# Side-chain replacements in an antibody Fv designed against a YlbF family regulator

The target was a YlbF family regulator, or possibly one domain of it, from a candidate division WWE3 bacterium. The modelled site lay on its helices and comprised many charged and polar side chains alongside a few hydrophobic ones.

Target sequence: MTASLTAKQIKEKIQSYQAELEELTQKYNELVKKGGGGRVIHEDAASEYKFFKRKVLEGRIKLTEEIIDEYQNLLEN

Starting Fv: VH: EVQLVESGGGLVQPGGSLRLSCAASGFPVDKYGMHWVRQAPGKGLEWVAGISEGGDETYYADSVKGRFTISADTSKNTAYLQMNSLRAEDTAVYYCARNYTQALNVLAYWGQGTLVTVSS VL: DIQMTQSPSSLSASVGDRVTITCRASQDIEDKLAWYQQKPGKAPKLLISWADSLQSGVPSRFSGSGSGTDFTLTISSLQPEDFATYYCQQYKSHPLTFGQGTKVEIK

Folding the sequences together gives this model.
Amino acid sequence: MTASLTAKQIKEKIQSYQAELEELTQKYNELVKKGGGGRVIHEDAASEYKFFKRKVLEGRIKLTEEIIDEYQNLLEN
Amino acid sequence: EVQLVESGGGLVQPGGSLRLSCAASGFPVDKYGMHWVRQAPGKGLEWVAGISEGGDETYYADSVKGRFTISADTSKNTAYLQMNSLRAEDTAVYYCARNYTQALNVLAYWGQGTLVTVSS
Amino acid sequence: DIQMTQSPSSLSASVGDRVTITCRASQDIEDKLAWYQQKPGKAPKLLISWADSLQSGVPSRFSGSGSGTDFTLTISSLQPEDFATYYCQQYKSHPLTFGQGTKVEIK
């Protein structure tokens, strides 16, 4: 199915995922700016939640970057 | 197309000052973290300074704290490195670099570098 | 500060060889590790982010692995254009730090 996508359709997918990446990155920056990116040694629930949320955002960012990269490769090939 | 062009390098005496410029195109300079990385002749890479998206936070390597200042000017879409109290060990090619994404300090875009020589 | 130690400092290899470069962090950096390639007189080029995510346009013979403190860059079949110096860099925390580099030379 991906082999049937037009260049226009591929560019539209890239643009959509780039918009999502910007939104995820903004959420990540706000979390880190509030101290959510630091190493946590104690185990209170709020600190664990912020660490978990940061890891979820990182995973989503990584996946979105990989998807964009795959679509960009389709345009070049 | 993202491009970074460094300028302002040259020969300077110990104790002198120099300002490096990094002209950015293809993106607004205040939307991404910007960094300076240097490489002394025949040596490895050393991160020197960084400025966060929006300019809220600046960070420095211990070797340059108190002597160097990173800044950005959105009206000129340019990042700067003000270098004061220069020493011989500051001799290096200075690269400007931009984060890959707004949050991550992975340096995906690099300029060509500008040479700073600190010598009597 | 997080110290990054690369091994080896240099190596000689032939075209077609499998090359492995290691990078060790002085403390846990999760998967926040990047690999760069630098050729003489040029700026570094990003190869890998997130320890294992290959950047667009980078040949599939490059791969990365590891998490925590121990990381590797592998070139499965070395090509003439791969002779360069390779750097790891952690981005878990400031200051950002690079390994000392690994020079890959033709045998």

All structures and outcomes described here were computed from predicted complexes and their interfaces, and none was measured. Binder residues are labelled VH or VL and numbered sequentially along each chain. Each replacement was made in the best design available at the time, termed the parent sequence, and compared with it.

## CDR-L2 and CDR-H3 around target Glu65

Trial 1 changed VL serine 53, in CDR-L2, to arginine. The starting Fv could not be placed reliably on the target, so the serine had no assignable contacts. The mutant looked like an improvement in predicted binding and became the parent sequence. VL Arg53 lay against target Glu65 and Glu66 and formed a salt bridge with Glu65. A long cationic side chain reaching this acidic pair probably helped to fix the orientation of the Fv.

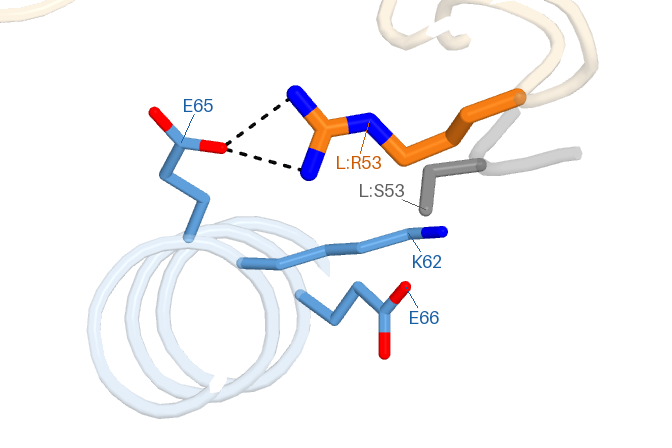
VL serine 53 to arginine beside target Lys62, Glu65 and Glu66, with the old side chain gray, the new one orange and target residues blue. Dashes in these pictures mark polar contacts in a single prediction; a bond that most other predictions lack is treated as absent in the text.

Trial 2 changed VL tryptophan 50, in the same loop, to histidine. The tryptophan rested on target Glu58 and Lys62 and hydrogen-bonded to Glu65. When histidine was introduced, predicted binding declined sharply, and tryptophan was retained. No dependable binding mode emerged. The smaller imidazole presumably could not both cover the aliphatic stems of the charged target residues and reach Glu65, as the indole had.

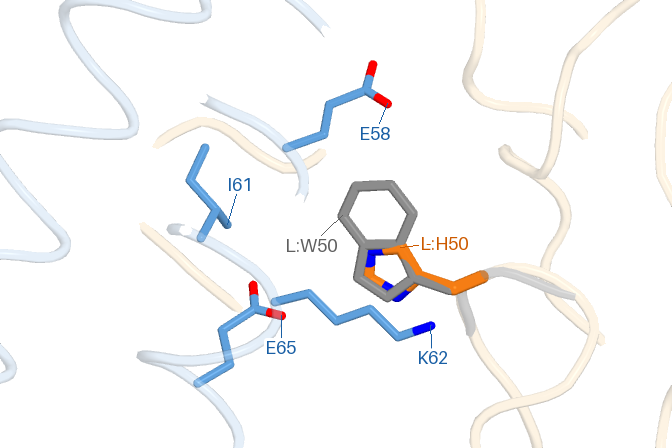
VL tryptophan 50 to histidine, overlaid on the parent pose, with target Glu58, Ile61, Lys62 and Glu65.

Trial 3 changed VH leucine 104, a CDR-H3 residue that only grazed target Ile61 and Glu65, to isoleucine. The prediction was essentially no change in binding, and leucine stayed. Isoleucine made marginal contact with Glu65 alone, while a salt bridge to target Lys62 passed from VL Asp52 to VL Asp31. Rebranching a side chain of the same size apparently added no useful packing.

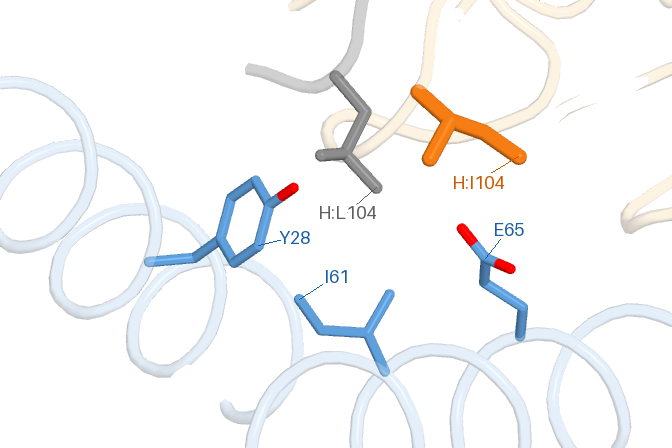
VH leucine 104 to isoleucine, with target Tyr28, Ile61 and Glu65.

Trial 4 changed VL arginine 53 to tyrosine. The arginine contacted target Glu66 and was ion-paired with Glu65. The computed verdict for binding was severe impairment, so arginine was kept. The tyrosine variant, like the serine-bearing start, lacked a well-defined pose, suggesting that this acidic patch called for positive charge and that bulk or a hydroxyl could not substitute.

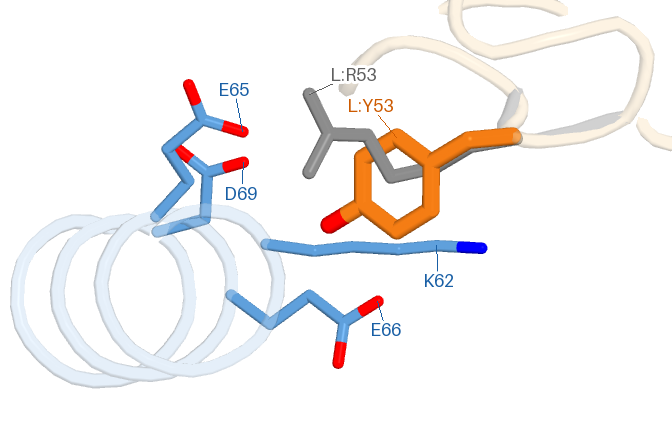
VL arginine 53 to tyrosine, overlaid on the parent pose, with target Lys62, Glu65, Glu66 and Asp69.

## CDR-L1 and CDR-H2 opposite basic target residues

Trial 5 changed VL glutamate 30, in CDR-L1, to arginine. The glutamate formed salt bridges with target Arg54 and Lys55, although it also lay near the like-charged Glu58. The expected effect on affinity was strongly detrimental, and the parent sequence stood. The variant could not be positioned with confidence, plausibly because charge reversal removed both bridges and set a cation against two others.

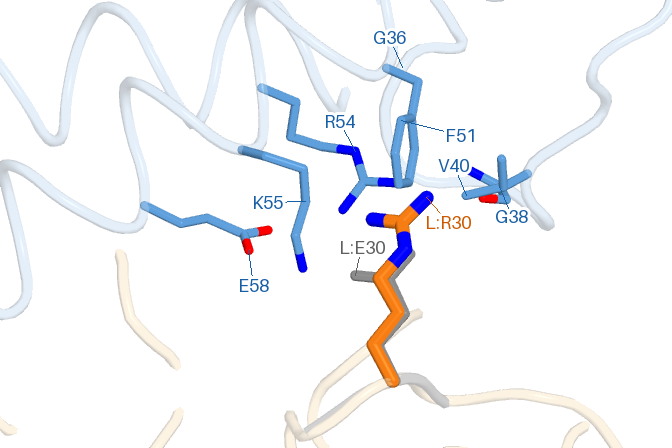
VL glutamate 30 to arginine, overlaid on the parent pose, with target residues including Phe51, Arg54, Lys55 and Glu58.

Trial 6 changed the adjacent VL aspartate 31 to glutamine. The aspartate sat close to another acid, target Glu58. In the model this mutant was a large step backward, and it was discarded. No reliable pose remained, a result the parent's contacts did not readily explain. The aspartate's ability to pair with target Lys62, seen in trial 3, may have outweighed any repulsion from Glu58.

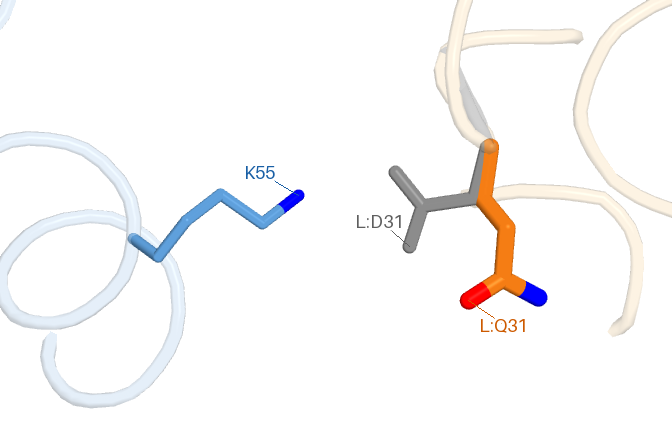
VL aspartate 31 to glutamine, overlaid on the parent pose, with target Lys55.

Trial 7 changed VH aspartate 56, a CDR-H2 residue without persistent target contact, to serine. With serine in place, predicted binding held steady, and the parent sequence was unchanged. The serine merely brushed target Lys33, consistent with a peripheral position where neither side chain contributed much.

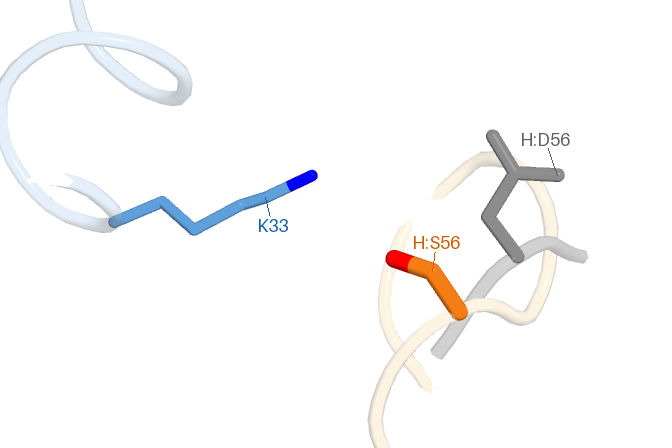
VH aspartate 56 to serine, with target Lys33.

Trial 8 changed VL glutamate 30, the partner of target Arg54 and Lys55, to tyrosine. Much worse binding was predicted, and glutamate was retained. The complex had no trustworthy arrangement. Because tyrosine is neutral, loss of the carboxylate seemed sufficient to do the damage, even without the repulsion expected from arginine.

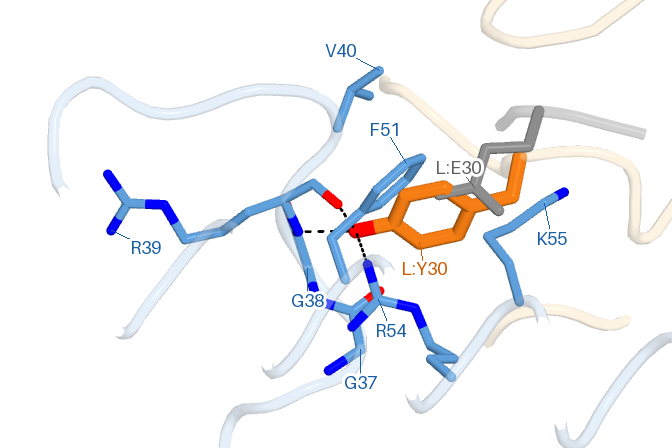
VL glutamate 30 to tyrosine, with target residues including Arg39, Phe51, Arg54 and Lys55.

Trial 9 changed VH glutamate 57, which formed a salt bridge from CDR-H2 to target Lys33, to glycine. The verdict for modelled binding was no appreciable change, and the replacement was not kept. Glycine made no lasting contact, and target Lys62 again exchanged VL Asp52 for VL Asp31. The Lys33 bridge was perhaps worth little, as is common for solvent-exposed ion pairs.

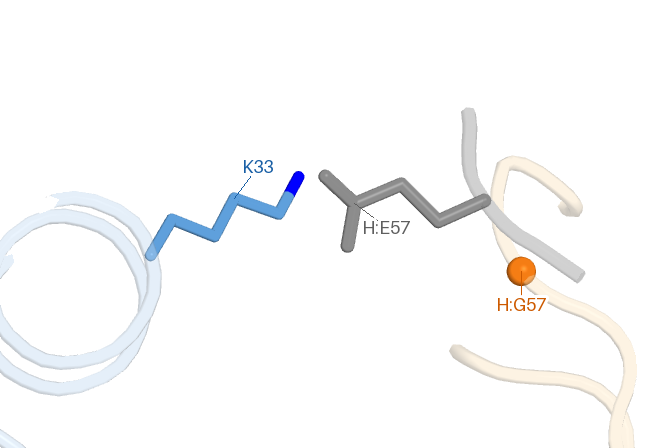
VH glutamate 57 to glycine, with target Lys33.

## The face around target Ile61 and its polar flanks

Trial 10 changed VH leucine 104 to phenylalanine. The leucine was only in glancing contact with target Ile61 and Glu65. The predicted effect on affinity was beneficial, and the variant became the parent sequence. VH Phe104 packed against target Tyr28 and Ile61, and VL Arg53 gained contact with target Lys62. The larger aromatic side chain probably reached a hydrophobic surface that neither leucine nor isoleucine had covered.

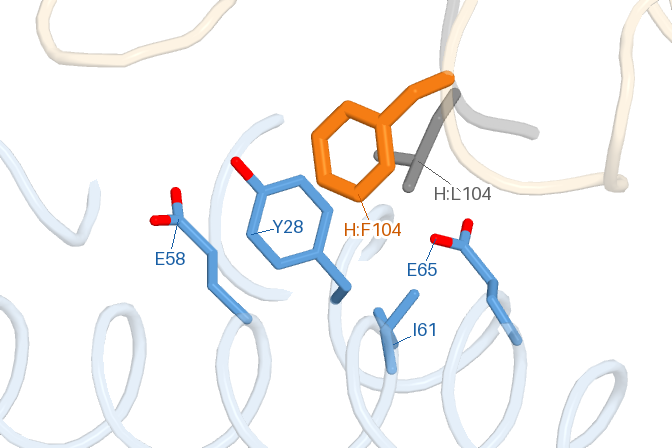
VH leucine 104 to phenylalanine, with target Tyr28, Glu58, Ile61 and Glu65.

Trial 11 changed VL glutamate 30, which bridged to target Arg54 and Lys55, to threonine. The mutant looked like a major setback for predicted binding and was set aside. Its placement on the target was uncertain. A small polar residue had thus fared like the aromatic and basic ones, which pointed to a need for the negative charge.

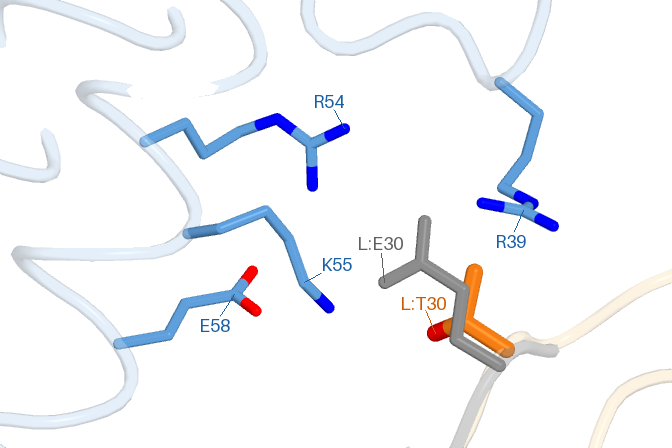
VL glutamate 30 to threonine, with target Arg39, Arg54, Lys55 and Glu58.

Trial 12 changed VH glutamate 53, in CDR-H2, to valine. The glutamate lightly touched target Thr25 and Asn29. When valine was introduced, computed binding stayed about level, and the parent sequence was retained. Valine had no consistent target partner, so the faint contacts it gave up were probably dispensable.

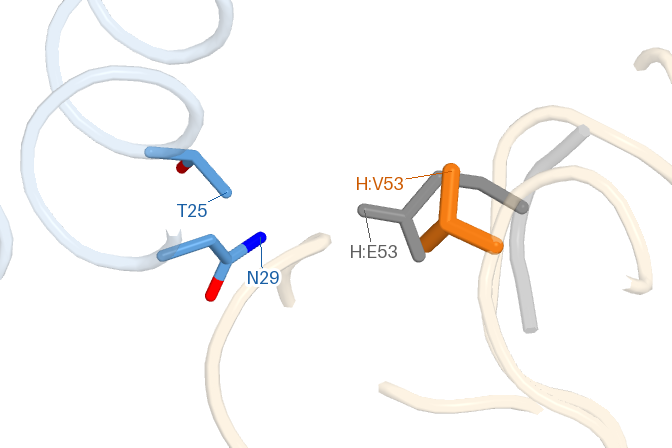
VH glutamate 53 to valine, with target Thr25 and Asn29.

## CDR-L2 and CDR-H3 along the helix bearing target Asp69

Trial 13 changed VL serine 56, a CDR-L2 residue hydrogen-bonded to target Asn73, to arginine. Little or no change in binding was predicted, and serine stayed. The arginine lay along target Asp69 and Asn73 and formed salt bridges with Asp69 and Glu76, while VL Arg53 lost its packing against target Lys62. That loss, with the cost of ordering and desolvating a flexible side chain, may have cancelled the gains.

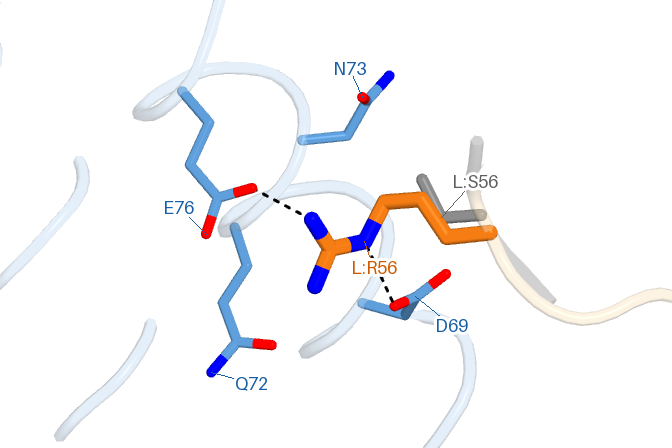
VL serine 56 to arginine, with target Asp69, Gln72, Asn73 and Glu76.

Trial 14 changed VH phenylalanine 104, whose ring rested on target Tyr28 and Ile61, to serine. The computed verdict for binding was impairment, and phenylalanine was kept. Serine only skimmed target Glu65, supporting the inference that the advantage of phenylalanine came from covering the hydrophobic pair.

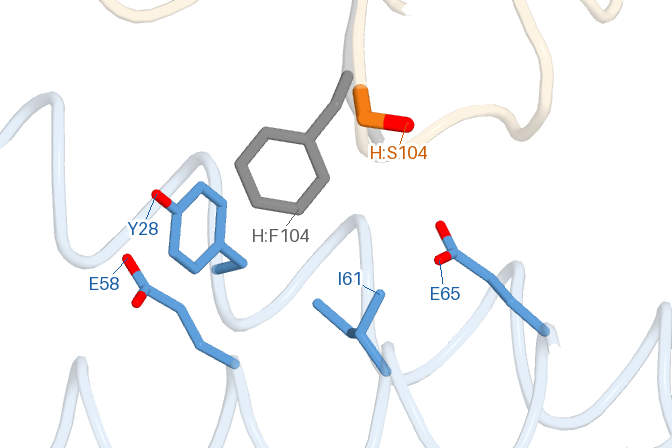
VH phenylalanine 104 to serine, with target Tyr28, Glu58, Ile61 and Glu65.

Trial 15 changed VH tyrosine 100, in CDR-H3, to arginine. The tyrosine lay against target Glu65 and hydrogen-bonded both to the backbone of that residue and to Asp69. The expected effect on affinity was strongly beneficial, and the replacement was adopted. Arginine preserved both Glu65 contacts and engaged Asp69 through a salt bridge. Nearby, VH Gln102 traded packing against target Thr25 for a hydrogen bond to it, and its backbone gained another to target Asn29. VL Ser56 gained a hydrogen bond to target Gln72, whereas VH Thr101 lost its packing and hydrogen bond with target Glu65. Adding a complementary charge while keeping the tyrosine's contacts probably drove the gain, although the surrounding adjustments may have contributed.

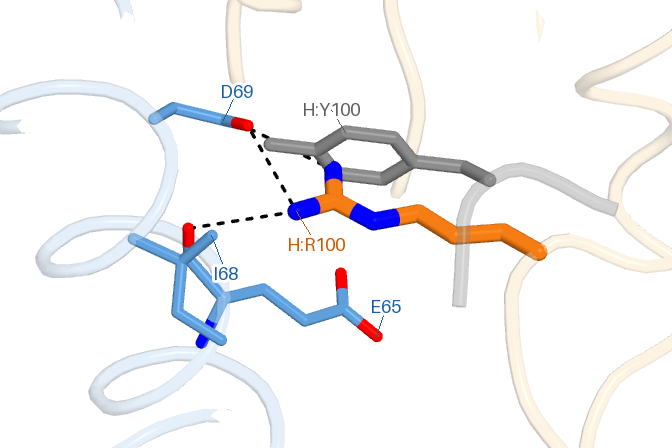
VH tyrosine 100 to arginine, with target Glu65, Ile68 and Asp69.

## The interface as a whole

The best design combined VL serine 53 to arginine, VH leucine 104 to phenylalanine and VH tyrosine 100 to arginine. It had a confidently modelled interface and was predicted to bind far better than the starting Fv.

Final Fv: VH: EVQLVESGGGLVQPGGSLRLSCAASGFPVDKYGMHWVRQAPGKGLEWVAGISEGGDETYYADSVKGRFTISADTSKNTAYLQMNSLRAEDTAVYYCARNRTQAFNVLAYWGQGTLVTVSS VL: DIQMTQSPSSLSASVGDRVTITCRASQDIEDKLAWYQQKPGKAPKLLISWADRLQSGVPSRFSGSGSGTDFTLTISSLQPEDFATYYCQQYKSHPLTFGQGTKVEIK

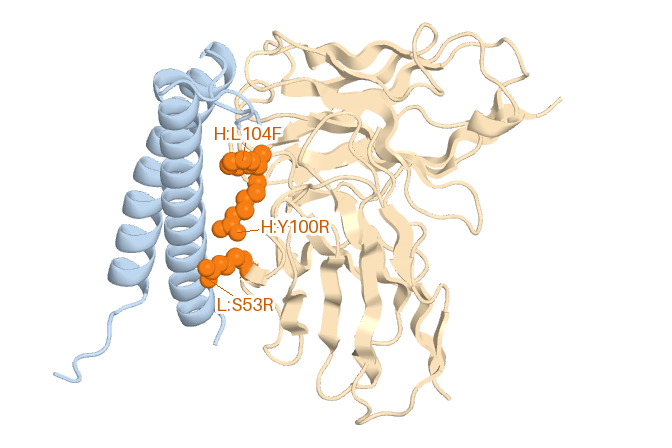
The final complex, with the target pale blue, the binder pale orange and side chains that differ from the start as orange spheres.

The predictions favored arginine at VH 100 and VL 53, opposite the acidic stretch of target Glu65, Glu66 and Asp69. In the final model VH Arg100 paired with Asp69, and VL Arg53 had shifted its salt bridge to Glu66. Large aromatic side chains were preferred at VH 104, over target Tyr28 and Ile61, and at VL 50, where tryptophan spanned target Glu58, Lys62 and Glu65. Acids were favored in CDR-L1, with VL Glu30 bridging to target Arg54 and Lys55, and VL Asp31 to target Lys62. Salt bridges from VH Lys31 to target Glu22 and from VL Lys32 to target Glu58 were also modelled but went untested.

The predictions argued against removing the charge at VL 30, 31 or 53 and against shrinking the aromatic residues at VL 50 or VH 104. They were largely indifferent to the replacements tried at VH 53, 56 and 57 and at VL 56, even when salt bridges were made or broken. Overall, they favored a binder that matched the acidic and basic patches of the target helix with opposite charges and laid aromatic rings on the surface between them.